# Designing a minibinder against a restriction endonuclease subunit S

How can a small protein grip a helical surface where greasy side chains lie among charged ones? Covering hydrocarbon is generally favorable, but covering a charge costs it its water, and the two are hard to separate when they are neighbors. This site on restriction endonuclease subunit S from Hymenobacter poses that problem.

The target, which may be one domain of the protein: MILLQELVDIVSGATLREKPTPEPDGSLYIIQVRDVASPYNELADDPLRTELPSVPKQQFLQPQDILLLAKGPRNPAVLYTKPWPRAIAMSFFFRLRVHDPATTDAGYLTWYLNSTPGQAALQSLRQGSSVAGITKPLLGCLEIPLPNLQVQRHIAHVADALRREAKLADSLREKRALAIEQALLTQINTEE

The starting binder: MEDIEKKLEKMSAEELKELRSSITFNLGNLEEIILKLLINIQIIKKQSKFLDKGNFEKYIKNF

In silico complex, binder last:
Amino acid sequence: MILLQELVDIVSGATLREKPTPEPDGSLYIIQVRDVASPYNELADDPLRTELPSVPKQQFLQPQDILLLAKGPRNPAVLYTKPWPRAIAMSFFFRLRVHDPATTDAGYLTWYLNSTPGQAALQSLRQGSSVAGITKPLLGCLEIPLPNLQVQRHIAHVADALRREAKLADSLREKRALAIEQALLTQINTEE
Amino acid sequence: MEDIEKKLEKMSAEELKELRSSITFNLGNLEEIILKLLINIQIIKKQSKFLDKGNFEKYIKNF
């Protein structure tokens, strides 16, 4: 077991001074709580877009960053894999960035944080007196099992494939249900 | 691996189902688990395309 703060840099998400104006062609992507789908722990493809030219470069997300939702009743973790070079996460998130990818796989960490034991550990950090949710110091003290990198990468690959399969299967079920409904509706057609 | 996914993508739905049933589910072998999941992903994508194109009869035959 290793402390999370020894594996990643933990940074709070951005706080903006002013409400951003939606710009459909804007170069800045803003990731909010509503962009996280709980069942699949995936970022939506349509976050808020805007133009804000003065965002500090260190605020931008990088591939393999992990977004952990620290506030609210659930604490999903999402691996950032989007191609958007100018994207920031809002302050309900912590951004976790792996120190050394040669020893620690971000996909593995994302899987563990979303696992039953990971969620139980995260829930134990939520103190009754803390209305802000999980604090950065407490999150840094979270203990993480760290197998060798090959095992981590295999687990990450299984987790990614399982998530992708589950999402596609659910979408197919919904499409089938609608197609069957359409077929049934044709049975009630009358010339009247 | 990407090479494996590309090979699976070129296979027919019938070939994918035959390949899937030839794989023993072994929790001790993560590579077999990954392959079975990737096969399922391709089968689901093909079935979804039948419904997207309104080809309900082909979907039902594979249901």
């Amino acid at each position: 077991m290793i402390l999370l703060q020894e594996l990643v840099d933990i940074v709070s998400g951005a706080t903006l001074r002013e409400k951003p104006t939606p710009e459909p062609d804007g170069s800045l992507y803003i990731i909010q709580v509503r962009d996280v789908a709980s069942p699949y722990n995936e970022l939506a493809d349509d976050p808020l877009r805007t133009e804000l030219p003065s965002v500090p470069k260190q605020q931008f997300l990088q591939p393999q960053d992990i977004l952990l939702l620290a506030k609210g009743p659930r604490n999903p973790a999402v691996l950032y894999t989007k191609p958007w070079p100018r994207a920031i996460a809002m302050s309900f998130f912590f951004r976790l960035r792996v120190h050394d990818p040669a020893t620690t796989d971000a996909g593995y960490l994302t899987w563990y944080l979303n696992s039953t034991p990971g969620q139980a550990a995260l829930q134990s950090l939520r103190q009754g007196s803390s209305v802000a949710g999980i604090t950065k110091p407490l999150l840094g003290c979270l203990e993480i099992p760290l197998p060798n990198l090959q095992v981590q990468r295999h687990i990450a690959h299984v987790a990614d494939a399982l998530r992708r399969e589950a999402k596609l299967a659910d979408s197919l079920r919904e499409k089938r249900a609608l197609a069957i409904e359409q077929a049934l509706l044709t049975q009630i057609n009358t010339e009247e | 691996m990407e090479d494996i996914e590309k090979k699976l993508e070129k296979m027919s739905a019938e070939e994918l189902k035959e390949l899937r049933s030839s794989i023993t589910f072994n929790l001790g072998n993560l590579e077999e688990i990954i392959l079975k999941l990737l096969i399922n992903i391709q089968i689901i994508k093909k079935q979804s395309k039948f419904l997207d194109k309104g080809n309900f009869e082909k979907y039902i035959k594979n249901f």

Every structure and every effect on binding described here is computed, not measured. Residues numbered up to 63 belong to the binder, and those above 100 to the target. The binder lays its third helix along the target's stretch from H154 to A179. Each round mutates the running best, initially the starting design.

1. Do M1K, I4T, I34E and Y59F compromise predicted binding? M1 grazes H157, I4 has no steady contact, I34 rests on H157 and V158, and Y59 lies against R176. No, the variant roughly matches the running best, which stays. E34 keeps H157 but loses V158, F59 keeps R176, and F56 leaves I180. Neither the isoleucine nor the tyrosine hydroxyl seems essential.

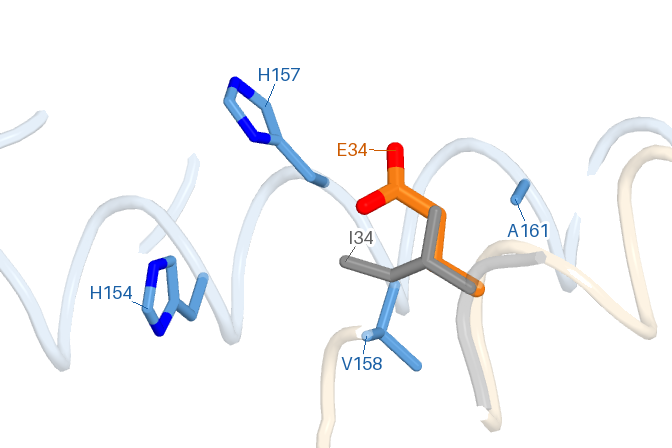
I34E beside H154, H157, V158 and A161, with the old side chain gray, the new one orange and target residues blue. Throughout, dashed lines are the polar contacts of just the one model drawn; the text counts only contacts that most of the models share.

2. Do I41F and Q47D raise, lower or preserve predicted binding? I41 sits among R164, E165 and L168, while Q47 touches L172. They lower it sharply, and no reliable bound arrangement emerges. The ring may be too bulky for position 41, or aspartate may be unwelcome against a leucine.

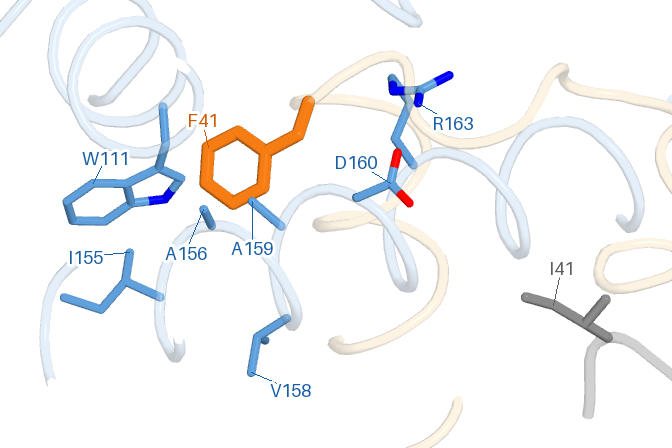
I41F, with the variant laid onto the earlier pose, near W111, V158, A159 and R163.

3. Is the design a worse binder after L30K and L51R? L30 covers H154 and V158, and L51 leans on K175 and R176. Yes, it is predicted to bind far worse and cannot be placed with confidence. Both mutations trade hydrocarbon for positive charge, which at position 51 would face two positive residues. Either could be responsible.

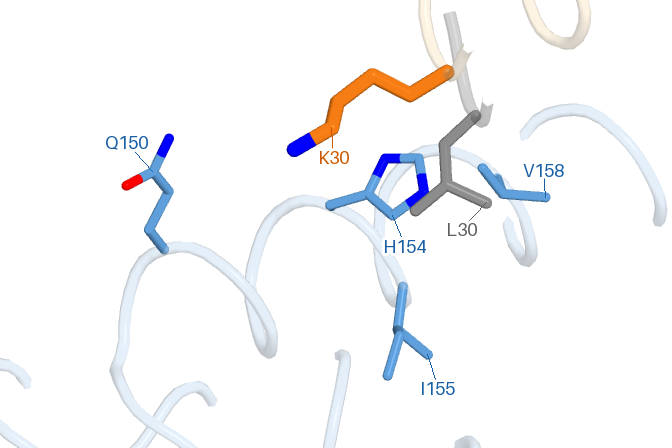
L30K beside Q150, H154, I155 and V158.

4. Is the effect of L30Q, L37V, L38F and L51F on predicted affinity positive, negative or null? L30 meets H154 and V158; L37 meets A161, L162 and E165; L38 grazes R164; and L51 meets K175 and R176. Negative. V37 keeps its partners, F38 reaches A161, F51 adds A179, and N40 hydrogen-bonds to E165. However, Q30 loses V158, I41 loses L168, I44 loses E165, and K45 approaches the like-charged R164. Looser central packing may outweigh the gains.

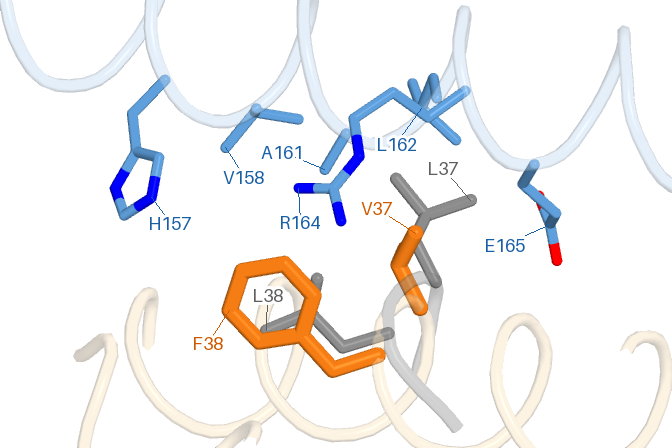
L37V and L38F near A161, L162, R164 and E165.

5. Do L30P, I44L, Q47G and Y59H bring about stronger binding? L30 touches H154 and V158; I44 spans E165, L168, A169 and L172; Q47 touches L172; and Y59 touches R176. No, predicted binding weakens. L44 keeps its partners, and H59 adds L172 and a hydrogen bond to R176, but P30 loses V158 and G47 hardly reaches L172. Proline and glycine may also unsettle the helix.

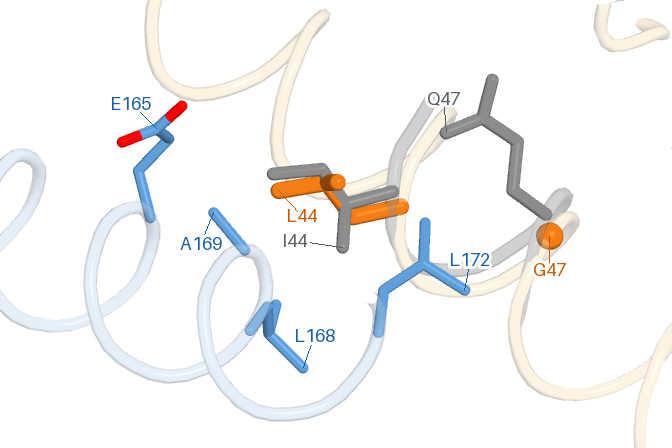
I44L and Q47G facing E165, L168, A169 and L172.

6. Do E31F, I44L, K45R and F63L compromise binding? E31 brushes H154, I44 spans E165, L168, A169 and L172, K45 rests on L168, and F63 on R176. Yes, the prediction worsens. R45 keeps L168, but L44 loses L172, and neither F31 nor L63 holds a steady contact. I44L appears in both this setback and the previous one, making it a suspect, though it is never tested alone.

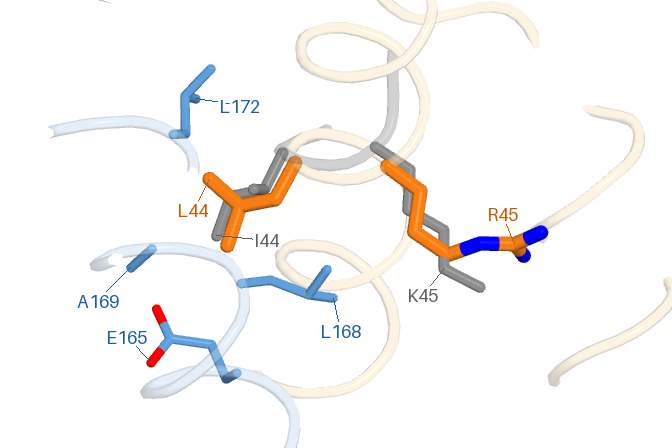
I44L and K45R near E165, L168, A169 and L172.

7. Do E31P and F63Y raise, lower or preserve predicted binding? E31 only skims H154, and F63 lies on R176. They roughly preserve it, so the starting design remains the running best. P31 has no steady contact and Y63 only grazes R176. Position 31 probably contributes little.

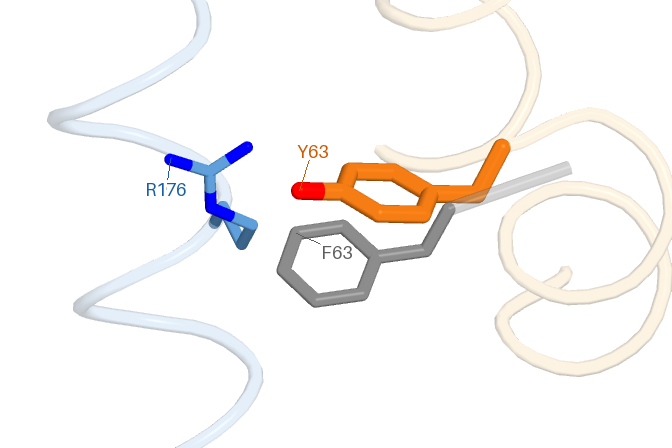
F63Y beside R176.

8. Is the design a worse binder after I34Y and F63Y? I34 touches H157 and V158, and F63 touches R176. No, it is predicted to bind better and becomes the running best. Y34 keeps both partners and adds A161, which I41 now also reaches, while Y63 hydrogen-bonds to R176. A broad ring plausibly covers the surface beside a small alanine more fully. Since F63Y brought no gain alongside E31P, I34Y is the likelier cause, although the new hydrogen bond may help.

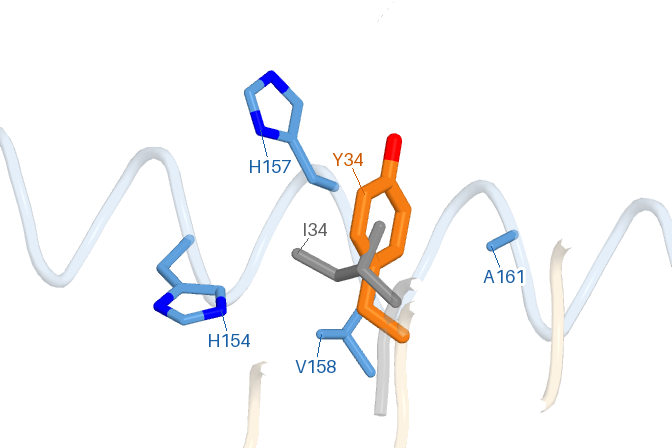
I34Y against H154, H157, V158 and A161.

9. Is the effect of E31P and S48I on predicted affinity positive, negative or null? E31 brushes H154, and S48 hydrogen-bonds to K175. About null, and neither is kept. P31 still brushes H154, I48 rests on L172 and K175, I60 gains I180, and L51 loses R176. The new nonpolar contact may simply repay the lost hydrogen bond.

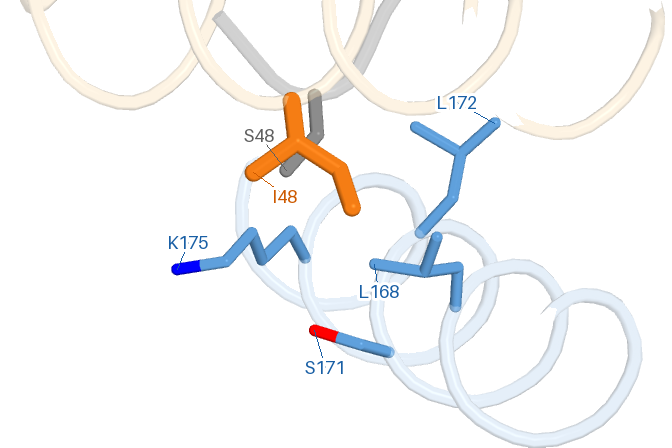
S48I among L168, S171, L172 and K175.

10. Do E31P and Y59F bring about stronger binding? E31 skims H154, and Y59 now lies on both L172 and R176. No, predicted binding about matches the running best, which stays. Both positions keep their contacts, and L30 gains I155. The ring at 59, more than its hydroxyl, appears to do the work.

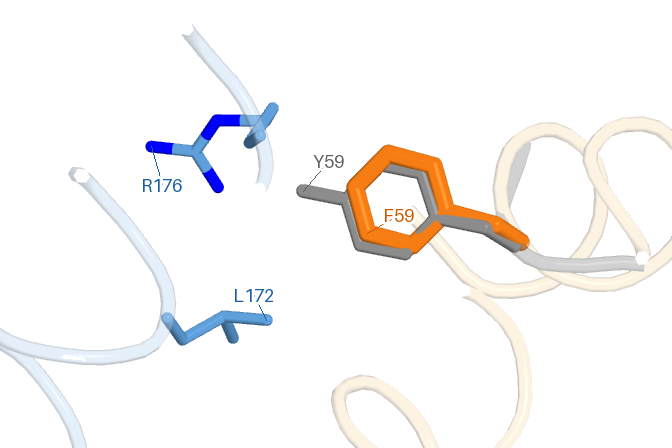
Y59F beside L172 and R176.

11. Do Q47L, S48I, F56Y and Y59F compromise binding? Q47 touches L172, S48 hydrogen-bonds to K175, F56 grazes I180, and Y59 covers L172 and R176. No, the prediction improves, and all four are carried forward. L47 and I48 both meet L172, I48 also meets K175, Y56 grazes A179, and F59 keeps only R176. Surrounding the target's leucine with hydrocarbon is a plausible reason. S48I and Y59F gave no gain in earlier variants, which points toward Q47L or the combination, without excluding F56Y.

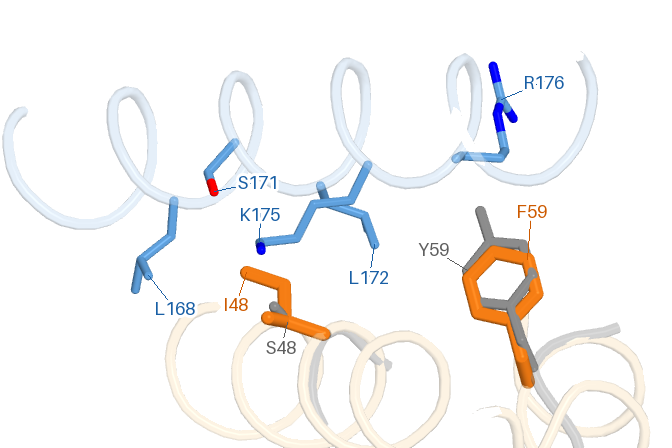
S48I and Y59F near L168, L172, K175 and R176.

12. Do M1K and K36R raise, lower or preserve predicted binding? Neither M1 nor K36 touches the target steadily. They raise it, and this variant becomes the running best. K1 and R36 make no steady contact either, so the contacts do not explain the gain.

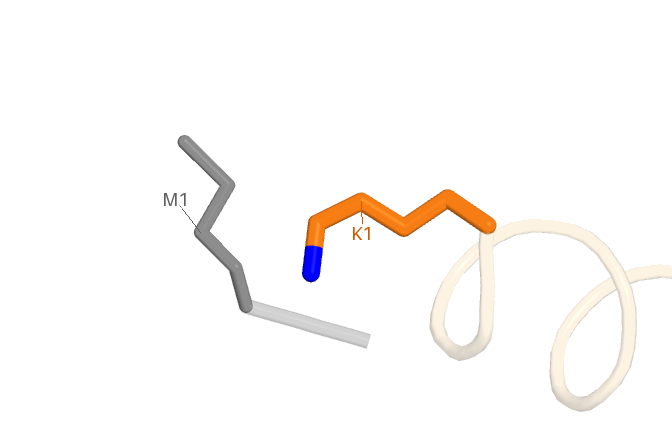
M1K, with the old binder laid onto the new pose and no target residue close enough to draw.

13. Is the design a worse binder after I48A and Y63F? I48 contacts L172 and K175, and Y63 contacts L172 and R176. Yes, it is predicted to bind worse. A48 keeps only K175, F63 keeps only R176, and I41 loses A161. Both mutated positions let go of L172, suggesting that covering this leucine matters.

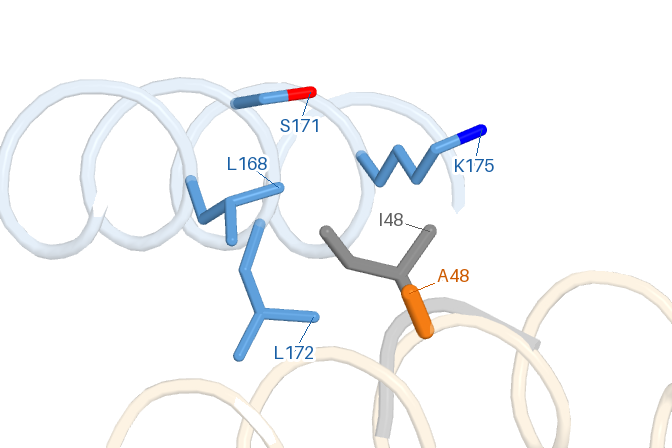
I48A facing L168, S171, L172 and K175.

14. Is the effect of I33E and L37A on predicted affinity positive, negative or null? I33 grazes V158, while L37 sits against A161, L162 and E165. Strongly negative. E33 has no steady contact and A37 retains only A161, though F59 regains L172. Alanine probably leaves a gap over L162, and the new charge at 33 may add to the cost.

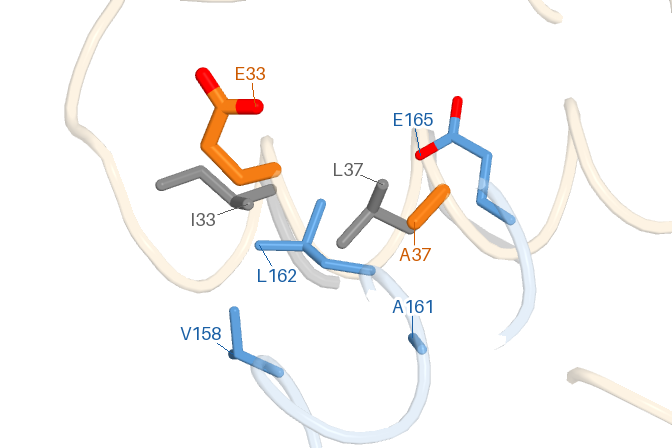
L37A and I33E near V158, A161, L162 and E165.

15. Do T24K and F25P bring about stronger binding? T24 and F25 lie in a loop with no steady hold on the target. No, predicted binding is about the same, and the running best stays. The replacements make no steady contact either, which probably explains the tolerance.

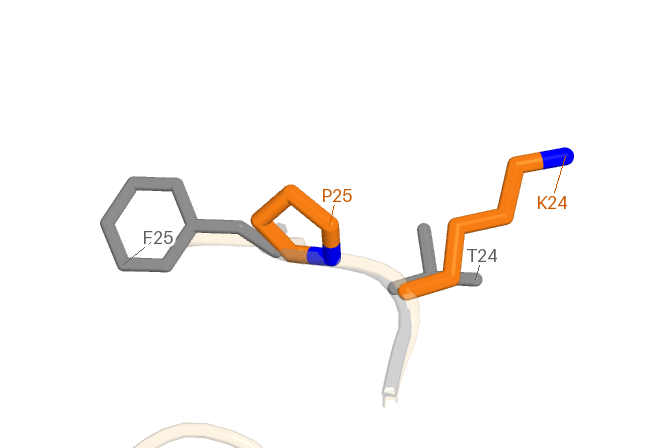
T24K and F25P, with no target residue close enough to draw.

16. Do L30K, N40D, K45W and F59K compromise binding? L30 touches H154, N40 touches E165, K45 lies on L168 near R164, and F59 rests on R176. Yes, the prediction is far worse, with no trustworthy bound arrangement. D40 would face a negative residue and K59 a positive one, so repulsion is plausible. L30K also featured in round 3, but again it is not isolated.

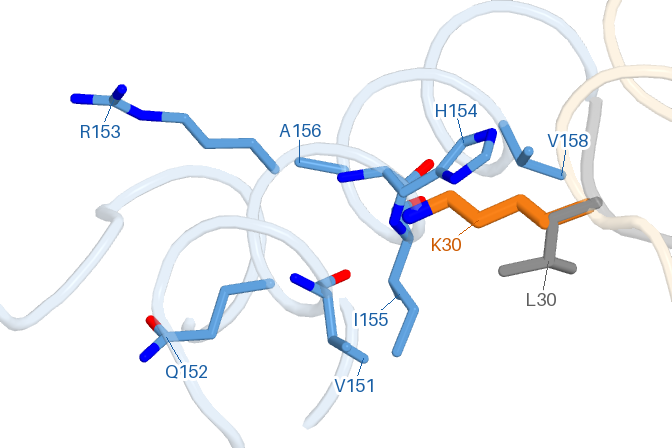
L30K, with the variant laid onto the earlier pose, near R153, H154, I155 and V158.

The best design overall is that of round 12, carrying M1K, I34Y, K36R, Q47L, S48I, F56Y, Y59F and F63Y. It is predicted to bind far better than the start, with a confidently modelled interface.

Its sequence: KEDIEKKLEKMSAEELKELRSSITFNLGNLEEIYLRLLINIQIIKKLIKFLDKGNYEKFIKNY

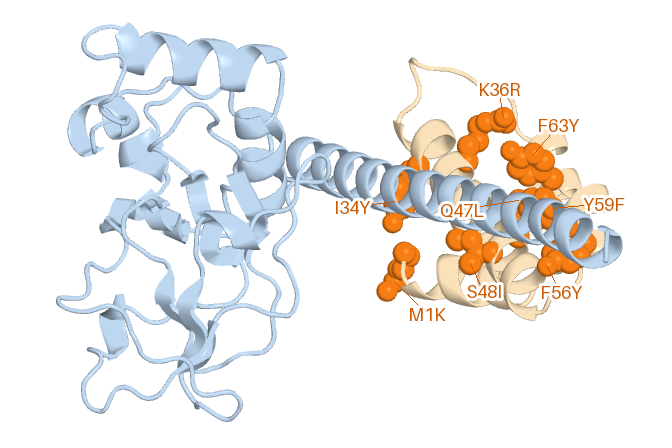
The final complex, with the target pale blue, the binder pale orange and side chains that differ from the start as orange spheres.

What does this target want from a binder? The predictions favor a long, mostly nonpolar helical face. At one end, L30 covers H154, and a tyrosine at 34 spreads over H157, V158 and A161. In the middle, L37, I41 and I44 supply branched hydrocarbon along A161, L162, L168 and A169. Farther along, L47 and I48 gather around L172, L51 lies against K175 and R176, and rings at 59 and 63 meet R176. Salt bridges from E5 to R164 and from D52 to K175 flank this face, though neither is tested.

The predictions disfavor shrinking 37 or 48, adding bulk at 41, putting polar residues or proline at 30, and using aspartate or glycine at 47. They also disfavor new charges facing like charges at 40, 51 or 59. These warnings all come from combined mutations, so they are firmer as a pattern than for any single position.